Biochemist: The target is a HIT domain-containing protein from Methanomicrobiales, and the binder is an antibody Fv with a heavy chain (HC) and a light chain (LC).
Target: MLLANDLAYARFDLYPVSPGHLLLIPFRHVASFFEATEAEQAALLSLVHDARRLLDERYAPDGYNIGVNIGAAAGQSVMHLHVHVIPRYVGDMEDPKGGVRGVIPGRRGY
Starting Fv: VH: EVQLVESGGGLVQPGGSLRLSCAASGFTVSKSKMSWVRQAPGKGPEWVANIMNGRDITHYVDSVKGRFTISRDNAKNSLYLQMNSLRAEDTAVYYCAREPTPEDKGAYWGQGTLVTVSS VL: DIQMTQSPSSLSASVGDRVTVTCRASEFIFNLLNWYQQKPGKAPKVLIYAASKLQSGVPSRFSGSGSGTDFTLTISSLQPEDFATYYCQQLAIIPYTFGQGTKLEIK

The predicted pose of the binder on its target:
């Protein structure tokens, strides 16, 4: 367990897309960010800040994408809430413009 | 055109201090991840320190931690390396470098400034 | 720390030859690797960033390939100005370590 607070913890993704790709996960089994309590949502956001501090120290990334997959239509494959914190590095892809819009690849650019 | 010009190198006795400067032009230092890299005579380069873009978060190679401080002055568009408690093994040419950005994908190094630590 | 191992340590070649230099990382570094050229008395010059992306102003005879732990720099037709020392550097995890270098000499 890499980082934790009262209601959530962090670990490295087993299939990372970039150096330092983290998952932030509530201790309680809940599938959706929208079903998490206000306290759990606050704990997850606090853990995002802790994750950034740790990742800045270990990896010095150039940027971050933060996101959640909610429901099978959005690609959720494990029905336990995972907040992804994905460090980004210049050169890690050809044209990163659009960021999280890339969840629909043909509509990422603008 | 991106340019990085180092200065402040020289001869110093062990235990002494020296401050290196790097004047940058053609890009904004505060928006860039900036680093110092050194190269001892006859050896390959060694990354020394960096400072993250937009924030004063810094990192150091273990051999210089507690002795060297990287910093920048956004108004002067400049990068600095304060070197204290210098040792003979710190003798090297010190290069200022800028990491690639989304706008300019080049990584750039200055010409270097020689630091010699000798009795 | 990630160890970067280059091979060969030195190499003799003739103008017009195809030259290959390799770099191996002790840990997975994705594509976060740069290649540098350094001539005596000069600063290192970036040739390749992100394993395969050619730096602006670098001739197209230089190319980079690989990902993960094994990386290659190729010069497709060696020119007189290409005799230099070449270094790789990983940029995945601090400290950003360099390989020990490959010296390319004229035959």
């Amino acid at each position: 367990m890499l980082l934790a607070n009262d209601l959530a913890y962090a670990r490295f993704d087993l299939y990372p897309v970039s150096p330092g790709h983290l998952l932030l996960i509530p201790f309680r089994h809940v599938a959706s960010f929208f079903e998490a309590t206000e306290a759990e949502q606050a704990a997850l956001l606090s853990l995002v800040h802790d994750a950034r501090r740790l990742l800045d120290e270990r990896y010095a990334p150039d940027g971050y994408n933060i996101g959640v997959n909610i429901g099978a239509a959005a690609g959720q494959s494990v029905m336990h809430l995972h907040v992804h914190v994905i460090p980004r590095y210049v050169g890690d892809m050809e044209d990163p413009k659009g960021g999280v819009r890339g969840v629909i690849p043909g509509r990422r650019g603008y | 055109e991106v340019q990085l010009v180092e200065s402040g190198g020289g001869l110093v006795q062990p235990g002494g201090s020296l401050r290196l400067s790097c004047a940058a032009s053609g890009f904004t230092v505060s928006k860039s991840k900036m680093s110092w890299v050194r190269q001892a005579p006859g050896k390959g380069p060694e990354w020394v320190a960096n400072i993250m873009n937009g924030r004063d978060i810094t990192h150091y190679v273990d051999s210089v931690k507690g002795r060297f401080t990287i910093s920048r002055d956004n108004a002067k568009n400049s990068l600095y390396l304060q070197m204290n408690s210098l040792r003979a093994e710190d003798t090297a040419v010190y290069y200022c470098a800028r990491e690639p950005t989304p706008e300019d994908k080049g990584a750039y190094w200055g010409q270097g400034t020689l630091v010699t630590v000798s009795s | 720390d990630i160890q970067m191992t280059q091979s060969p340590s030195s190499l003799s070649a003739s103008v017009g030859d195809r030259v290959t230099v390799t770099c191996r990382a002790s840990e997975f570094i994705f594509n976060l690797l740069n290649w540098y050229q350094q001539k005596p008395g000069k600063a290192p010059k970036v040739l390749i960033y992100a394993a395969s992306k050619l730096q602006s102003g670098v001739p197209s005879r230089f190319s980079g390939s690989g990902s993960g732990t094994d990386f290659t720099l190729t010069i497709s037709s060696l020119q007189p100005e290409d005799f230099a020392t070449y270094y790789c550097q990983q940029l995945a995890i601090i400290p950003y370590t360099f390989g020990q270098g490959t010296k390319l000499e004229i035959k």
Nothing here has been tested at the bench; the structures and every effect on binding come from a model's predictions.

Biochemist: Numbering runs sequentially along each chain. Take the starting design as the incumbent and combine HC R55K with LC L32V. Is that binder predicted to be weaker or stronger?

Structural biologist: Weaker, by prediction. In HC CDR-H2, R55 forms a salt bridge with target D56 and sits near the like-charged target R52; K55 does the same. In LC CDR-L1, L32 lies against target P19 and Y89, whereas V32 keeps only P19. The smaller valine probably covers less of this nonpolar patch, though the pair doesn't prove which substitution costs binding. The starting design remains the incumbent.

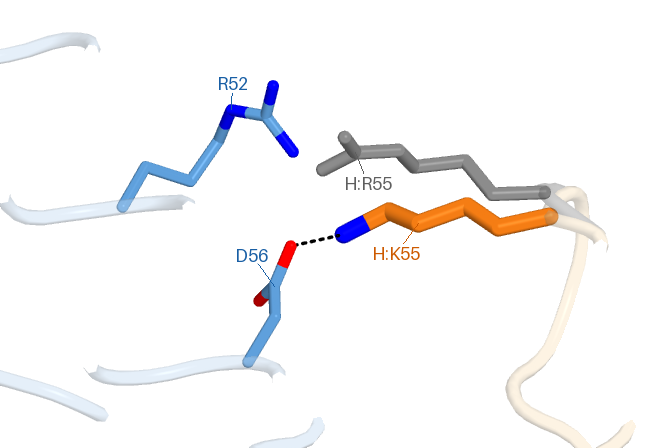
HC R55K beside target R52 and D56, with the old side chain gray, the new one orange and the target's residues blue. Here and below, any dashes link polar atoms that lie close in one sampled model; the discussion ignores those that don't recur across predictions.

Biochemist: Now pair HC R55K with LC K53L. Is this variant predicted to bind the target less tightly than the incumbent, or more tightly?

Structural biologist: Probably neither; the two are predicted to be roughly equal. K55 again keeps the salt bridge with target D56. In CDR-L2, LC K53 pairs with target E94, while L53 makes only slight contact with target G91. An uncharged leucine can't replace that salt bridge, so the ion pair may contribute little here, or the two substitutions may offset each other. Neither is carried forward.

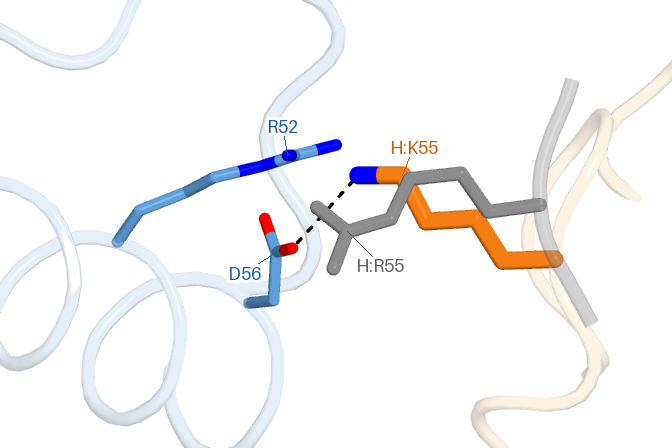
HC R55K in the variant that also carries LC K53L, with target R52 and D56.

Biochemist: Assess whether HC G54R, alone on the starting design, is likely to gain or lose affinity for the target.

Structural biologist: Likely neither; predicted affinity holds. G54 is in CDR-H2 and has no lasting contact with the target, and R54 finds none either. The added positive charge has no settled partner in the model, which fits the flat result. The incumbent stays as it was.

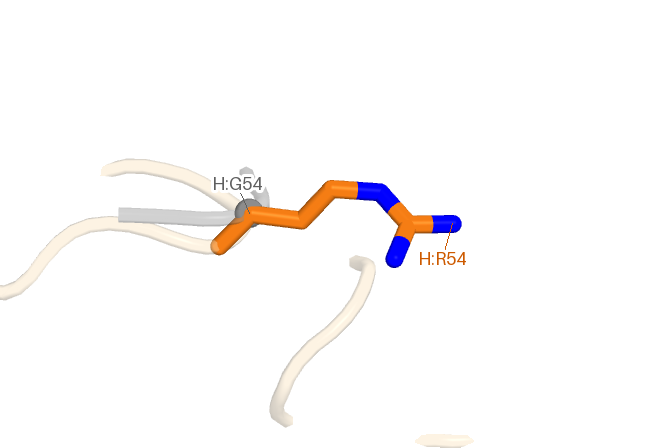
HC G54R, with no target residue close enough to be drawn.

Biochemist: Next is HC K33I in CDR-H1. Is it correct to say that this variant is predicted to outperform the incumbent in binding the target?

Structural biologist: Incorrect; it is predicted to bind far less tightly. The K33 side chain hydrogen-bonds to the backbone of target A60 and forms a salt bridge with target D62. With I33, the model no longer settles on a reliable arrangement, so there are no new contacts to interpret. Isoleucine has neither the charge nor the polar group for those interactions, which probably explains the loss. K33 stays.

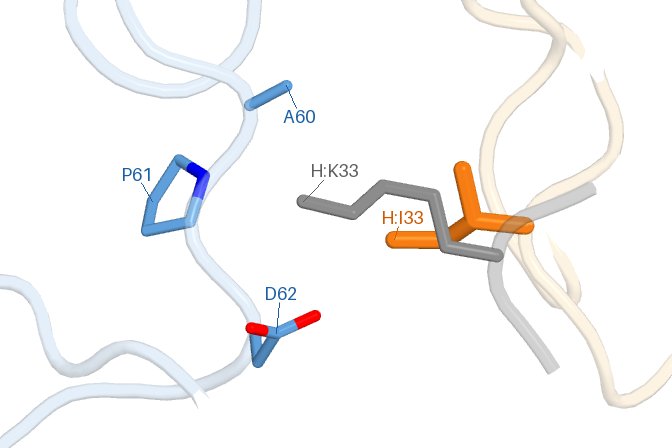
HC K33I, with target A60, P61 and D62.

Biochemist: Put HC I57L and LC Y96L together on the starting design. Is the result predicted to be weaker or stronger?

Structural biologist: Stronger, according to the model. In CDR-H2, both I57 and L57 rest against target D56. In CDR-L3, the Y96 side chain hydrogen-bonds to the backbone of target Y59, but L96 has no stable contact. HC M52 also loses its contact with D56, and HC H59 its hydrogen bond to the backbone of target E57. These contacts don't explain the gain, nor can it be assigned to either substitution. Both are carried forward in the new incumbent.

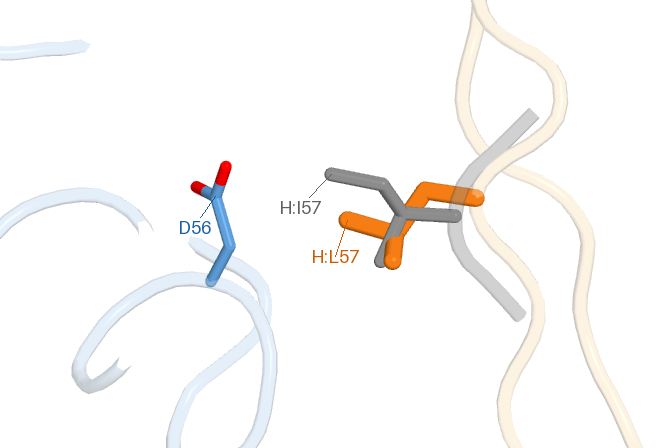
HC I57L, with target D56.

Biochemist: That incumbent has leucine at LC 96. Is the LC L96W variant predicted to bind the target less tightly than it, or more tightly?

Structural biologist: More tightly, the model predicts. L96 has no stable target contact, whereas W96 lies against target A60. HC K33 loses its hydrogen bond to the A60 backbone in this model. The large aromatic ring probably covers nonpolar surface that leucine leaves open, enough to outweigh that loss. W96 joins HC L57 in the new incumbent.

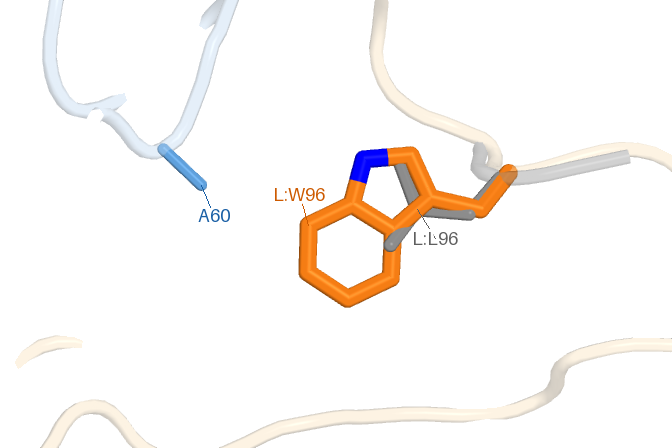
LC L96W, with target A60.

Biochemist: Turn to CDR-L1 and combine LC F30Y with LC L32N. Assess whether this variant is likely to gain or lose affinity.

Structural biologist: Likely to lose affinity, and the predicted drop is large. In the incumbent, F30 lies along target P16, V17, S18 and P19, and L32 touches target P19 and Y89. The model has no dependable placement for Y30 or N32. Both substitutions add polarity where the contacts are largely nonpolar, a plausible reason for the loss, but their shares can't be separated. The incumbent keeps F30 and L32.

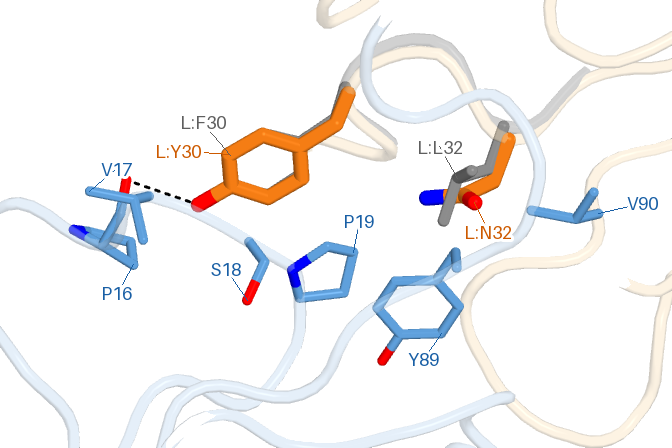
LC F30Y and L32N, with target P16, V17, S18, P19, Y89 and V90.

Biochemist: Between those two positions is LC N31. Is it correct to say that N31P, on its own, is predicted to outperform the incumbent?

Structural biologist: Incorrect; it is predicted to be far weaker. The N31 side chain hydrogen-bonds to the backbone of target G91. P31 instead rests against target D92. Nearby, LC F30 loses contact with target P16, V17 and S18, while LC F28 gains S18 and P19. Proline's side chain can't form the lost hydrogen bond, which likely accounts for at least part of the drop. N31 remains.

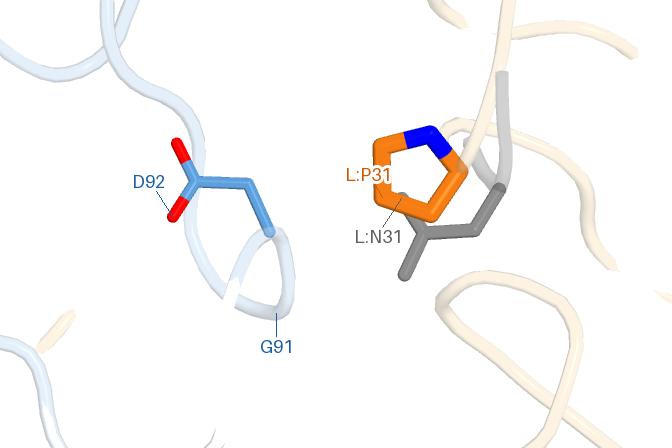
LC N31P, with target G91 and D92.

Biochemist: Try LC N31D with LC L32I on the same incumbent. Is that predicted to be weaker or stronger?

Structural biologist: Much weaker, by prediction. D31 has no stable contact, so the hydrogen bond to the G91 backbone is gone again. I32 keeps L32's contacts with target P19 and Y89. The missing hydrogen bond is the likelier reason, but with two substitutions L32I can't be cleared. The incumbent is unchanged.

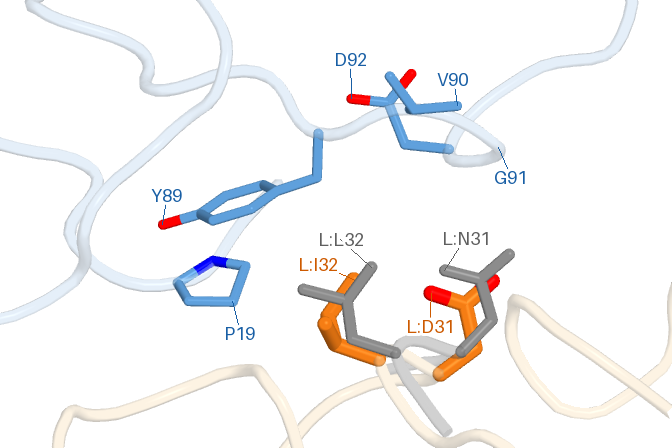
LC N31D and L32I, with target P19, Y89, V90, G91 and D92.

Biochemist: Is a variant with LC F30W and LC N31G predicted to have lower or higher affinity than the incumbent?

Structural biologist: Lower, and the predicted margin is wide. W30 touches target P16, S18 and P19 but not V17, which F30 also reaches. G31 has no side chain to hydrogen-bond with the G91 backbone. That loss probably matters, as it does for N31P, although the larger ring system at position 30 may contribute. F30 and N31 stay in the incumbent.

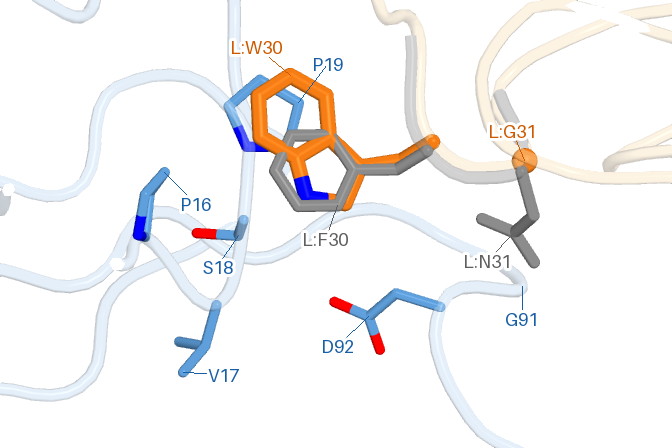
LC F30W and N31G, with target P16, V17, S18, P19, G91 and D92.

Biochemist: Now LC F30L alone. Assess whether it is likely to gain or lose affinity.

Structural biologist: Likely to gain affinity, by prediction. L30 itself touches less than F30 does, keeping target S18 and P19 but giving up P16 and V17. Meanwhile LC F28 comes to rest against P16, S18 and P19. The smaller leucine, still nonpolar, may make room for F28 to cover the loop. L30 joins HC L57 and LC W96 in the new incumbent.

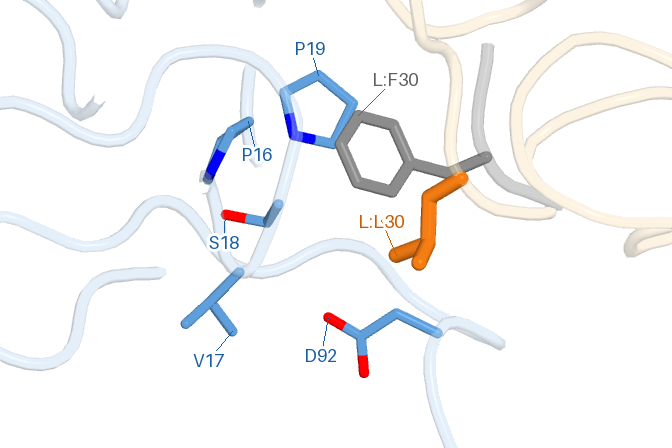
LC F30L, with target P16, V17, S18, P19 and D92.

Biochemist: On that incumbent, pair HC N50Q with LC I29N. Is it correct to say that the variant is predicted to outperform it?

Structural biologist: Incorrect; it is predicted to be far weaker. HC N50 and Q50 each make only slight contact with target A60, as do LC I29 and N29 with target P19. The one listed loss is elsewhere: LC I94 no longer rests against A60. That seems too little to explain such a large drop, and the pair doesn't show which substitution is responsible. Neither is kept.

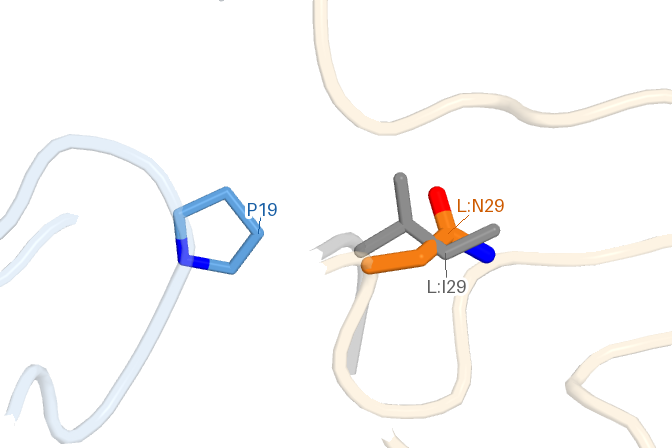
LC I29N, with target P19.

Biochemist: Combine LC A50N in CDR-L2 with LC A92I in CDR-L3. Is the pair predicted to be weaker or stronger?

Structural biologist: Far weaker, the model predicts. A50 sits against target G91, but N50 only grazes V90 and G91. I92 keeps A92's contact with target P19 and adds Y89. However, LC F28 loses P16 and S18, and LC L32 loses P19. The bulkier side chains may disturb the neighboring fit, though the two effects can't be told apart. Both alanines stay.

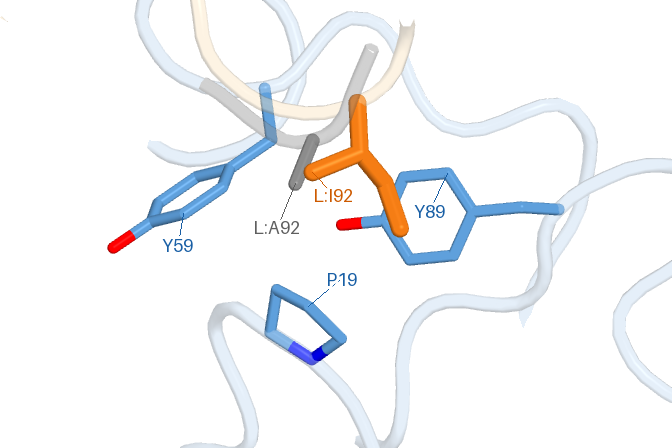
LC A92I, with target P19, Y59 and Y89.

Biochemist: Return to HC G54R, this time on the incumbent with HC L57, LC L30 and LC W96. Is its predicted affinity lower or higher?

Structural biologist: Probably neither; the prediction is roughly equal. G54 has no lasting contact, while R54 now forms a salt bridge with target D56 and sits close to the like-charged R52. Repulsion from R52 may cancel the benefit of the new salt bridge. G54 stays in the incumbent.

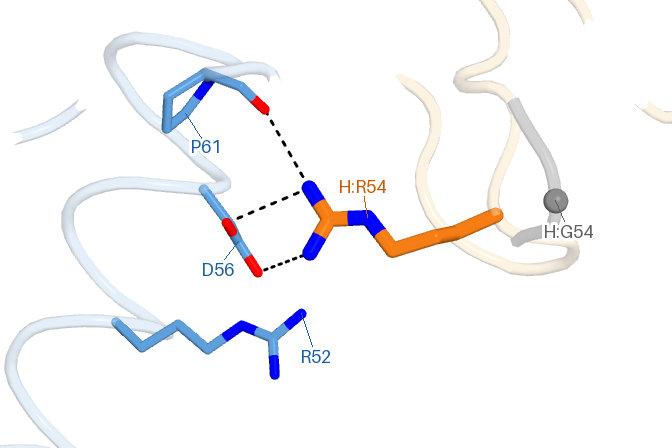
HC G54R on the later incumbent, with target R52, D56 and P61.

Biochemist: On the same incumbent, assess whether LC W96H is likely to gain or lose affinity.

Structural biologist: Likely neither; predicted affinity about holds. In this incumbent W96 only skims target A60, and H96 has no stable contact. With so little contact to lose, a smaller ring may cost little. W96 is retained.

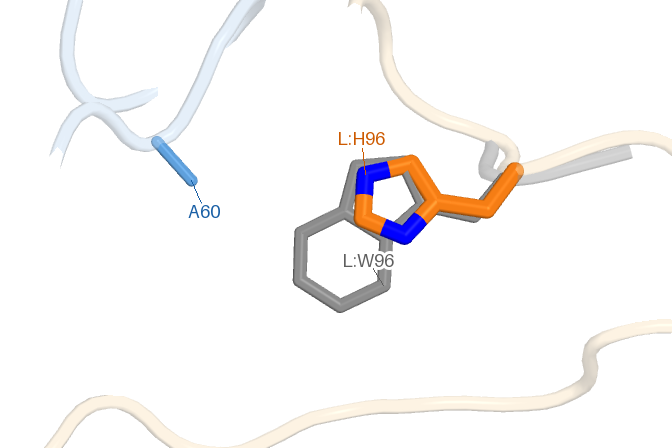
LC W96H, with target A60.

Biochemist: Which design is best overall, then?

Structural biologist: The incumbent with HC I57L, LC F30L and LC Y96W, predicted to bind far more strongly than the starting design.
Best design: VH: EVQLVESGGGLVQPGGSLRLSCAASGFTVSKSKMSWVRQAPGKGPEWVANIMNGRDLTHYVDSVKGRFTISRDNAKNSLYLQMNSLRAEDTAVYYCAREPTPEDKGAYWGQGTLVTVSS VL: DIQMTQSPSSLSASVGDRVTVTCRASEFILNLLNWYQQKPGKAPKVLIYAASKLQSGVPSRFSGSGSGTDFTLTISSLQPEDFATYYCQQLAIIPWTFGQGTKLEIK

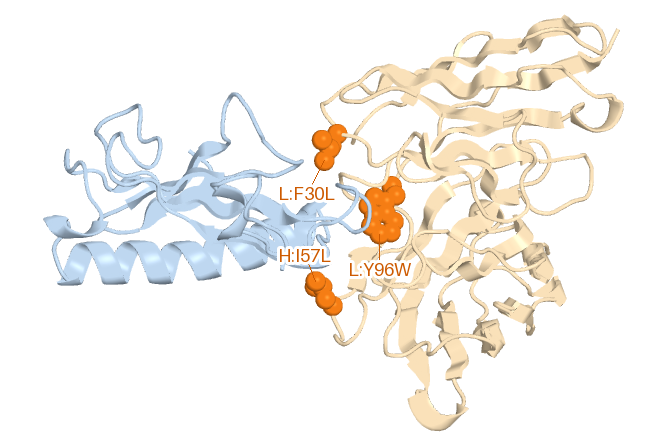
The whole final complex, with the target pale blue, the binder pale orange and the side chains that differ from the start shown as orange spheres.

Biochemist: What does this target want from a binder?

Structural biologist: The predictions favor a positive charge at HC 33, facing target D62; isoleucine there is heavily penalized. At HC 55, arginine or lysine can pair with target D56, though lysine is tried only in pairs and brings no gain. HC 54 tolerates glycine or arginine. Leucine suits HC 57, though its benefit is never separated from that of the change at LC 96.

On the light chain, keep asparagine at 31 for its hydrogen bond to the G91 backbone. Every replacement tried is predicted to be far weaker, though only proline is tested alone. Around the P16 to P19 loop, favor nonpolar side chains: leucine at 30, with F28 beside it, and leucine at 32. Polar replacements there look risky, but the evidence comes from a pair. Small alanines at 50 and 92 look safer than the bulkier pair tried. At 96, tryptophan is favored over leucine, with histidine about equal to tryptophan. The K53 salt bridge with E94 may be dispensable, but that too rests on a paired variant.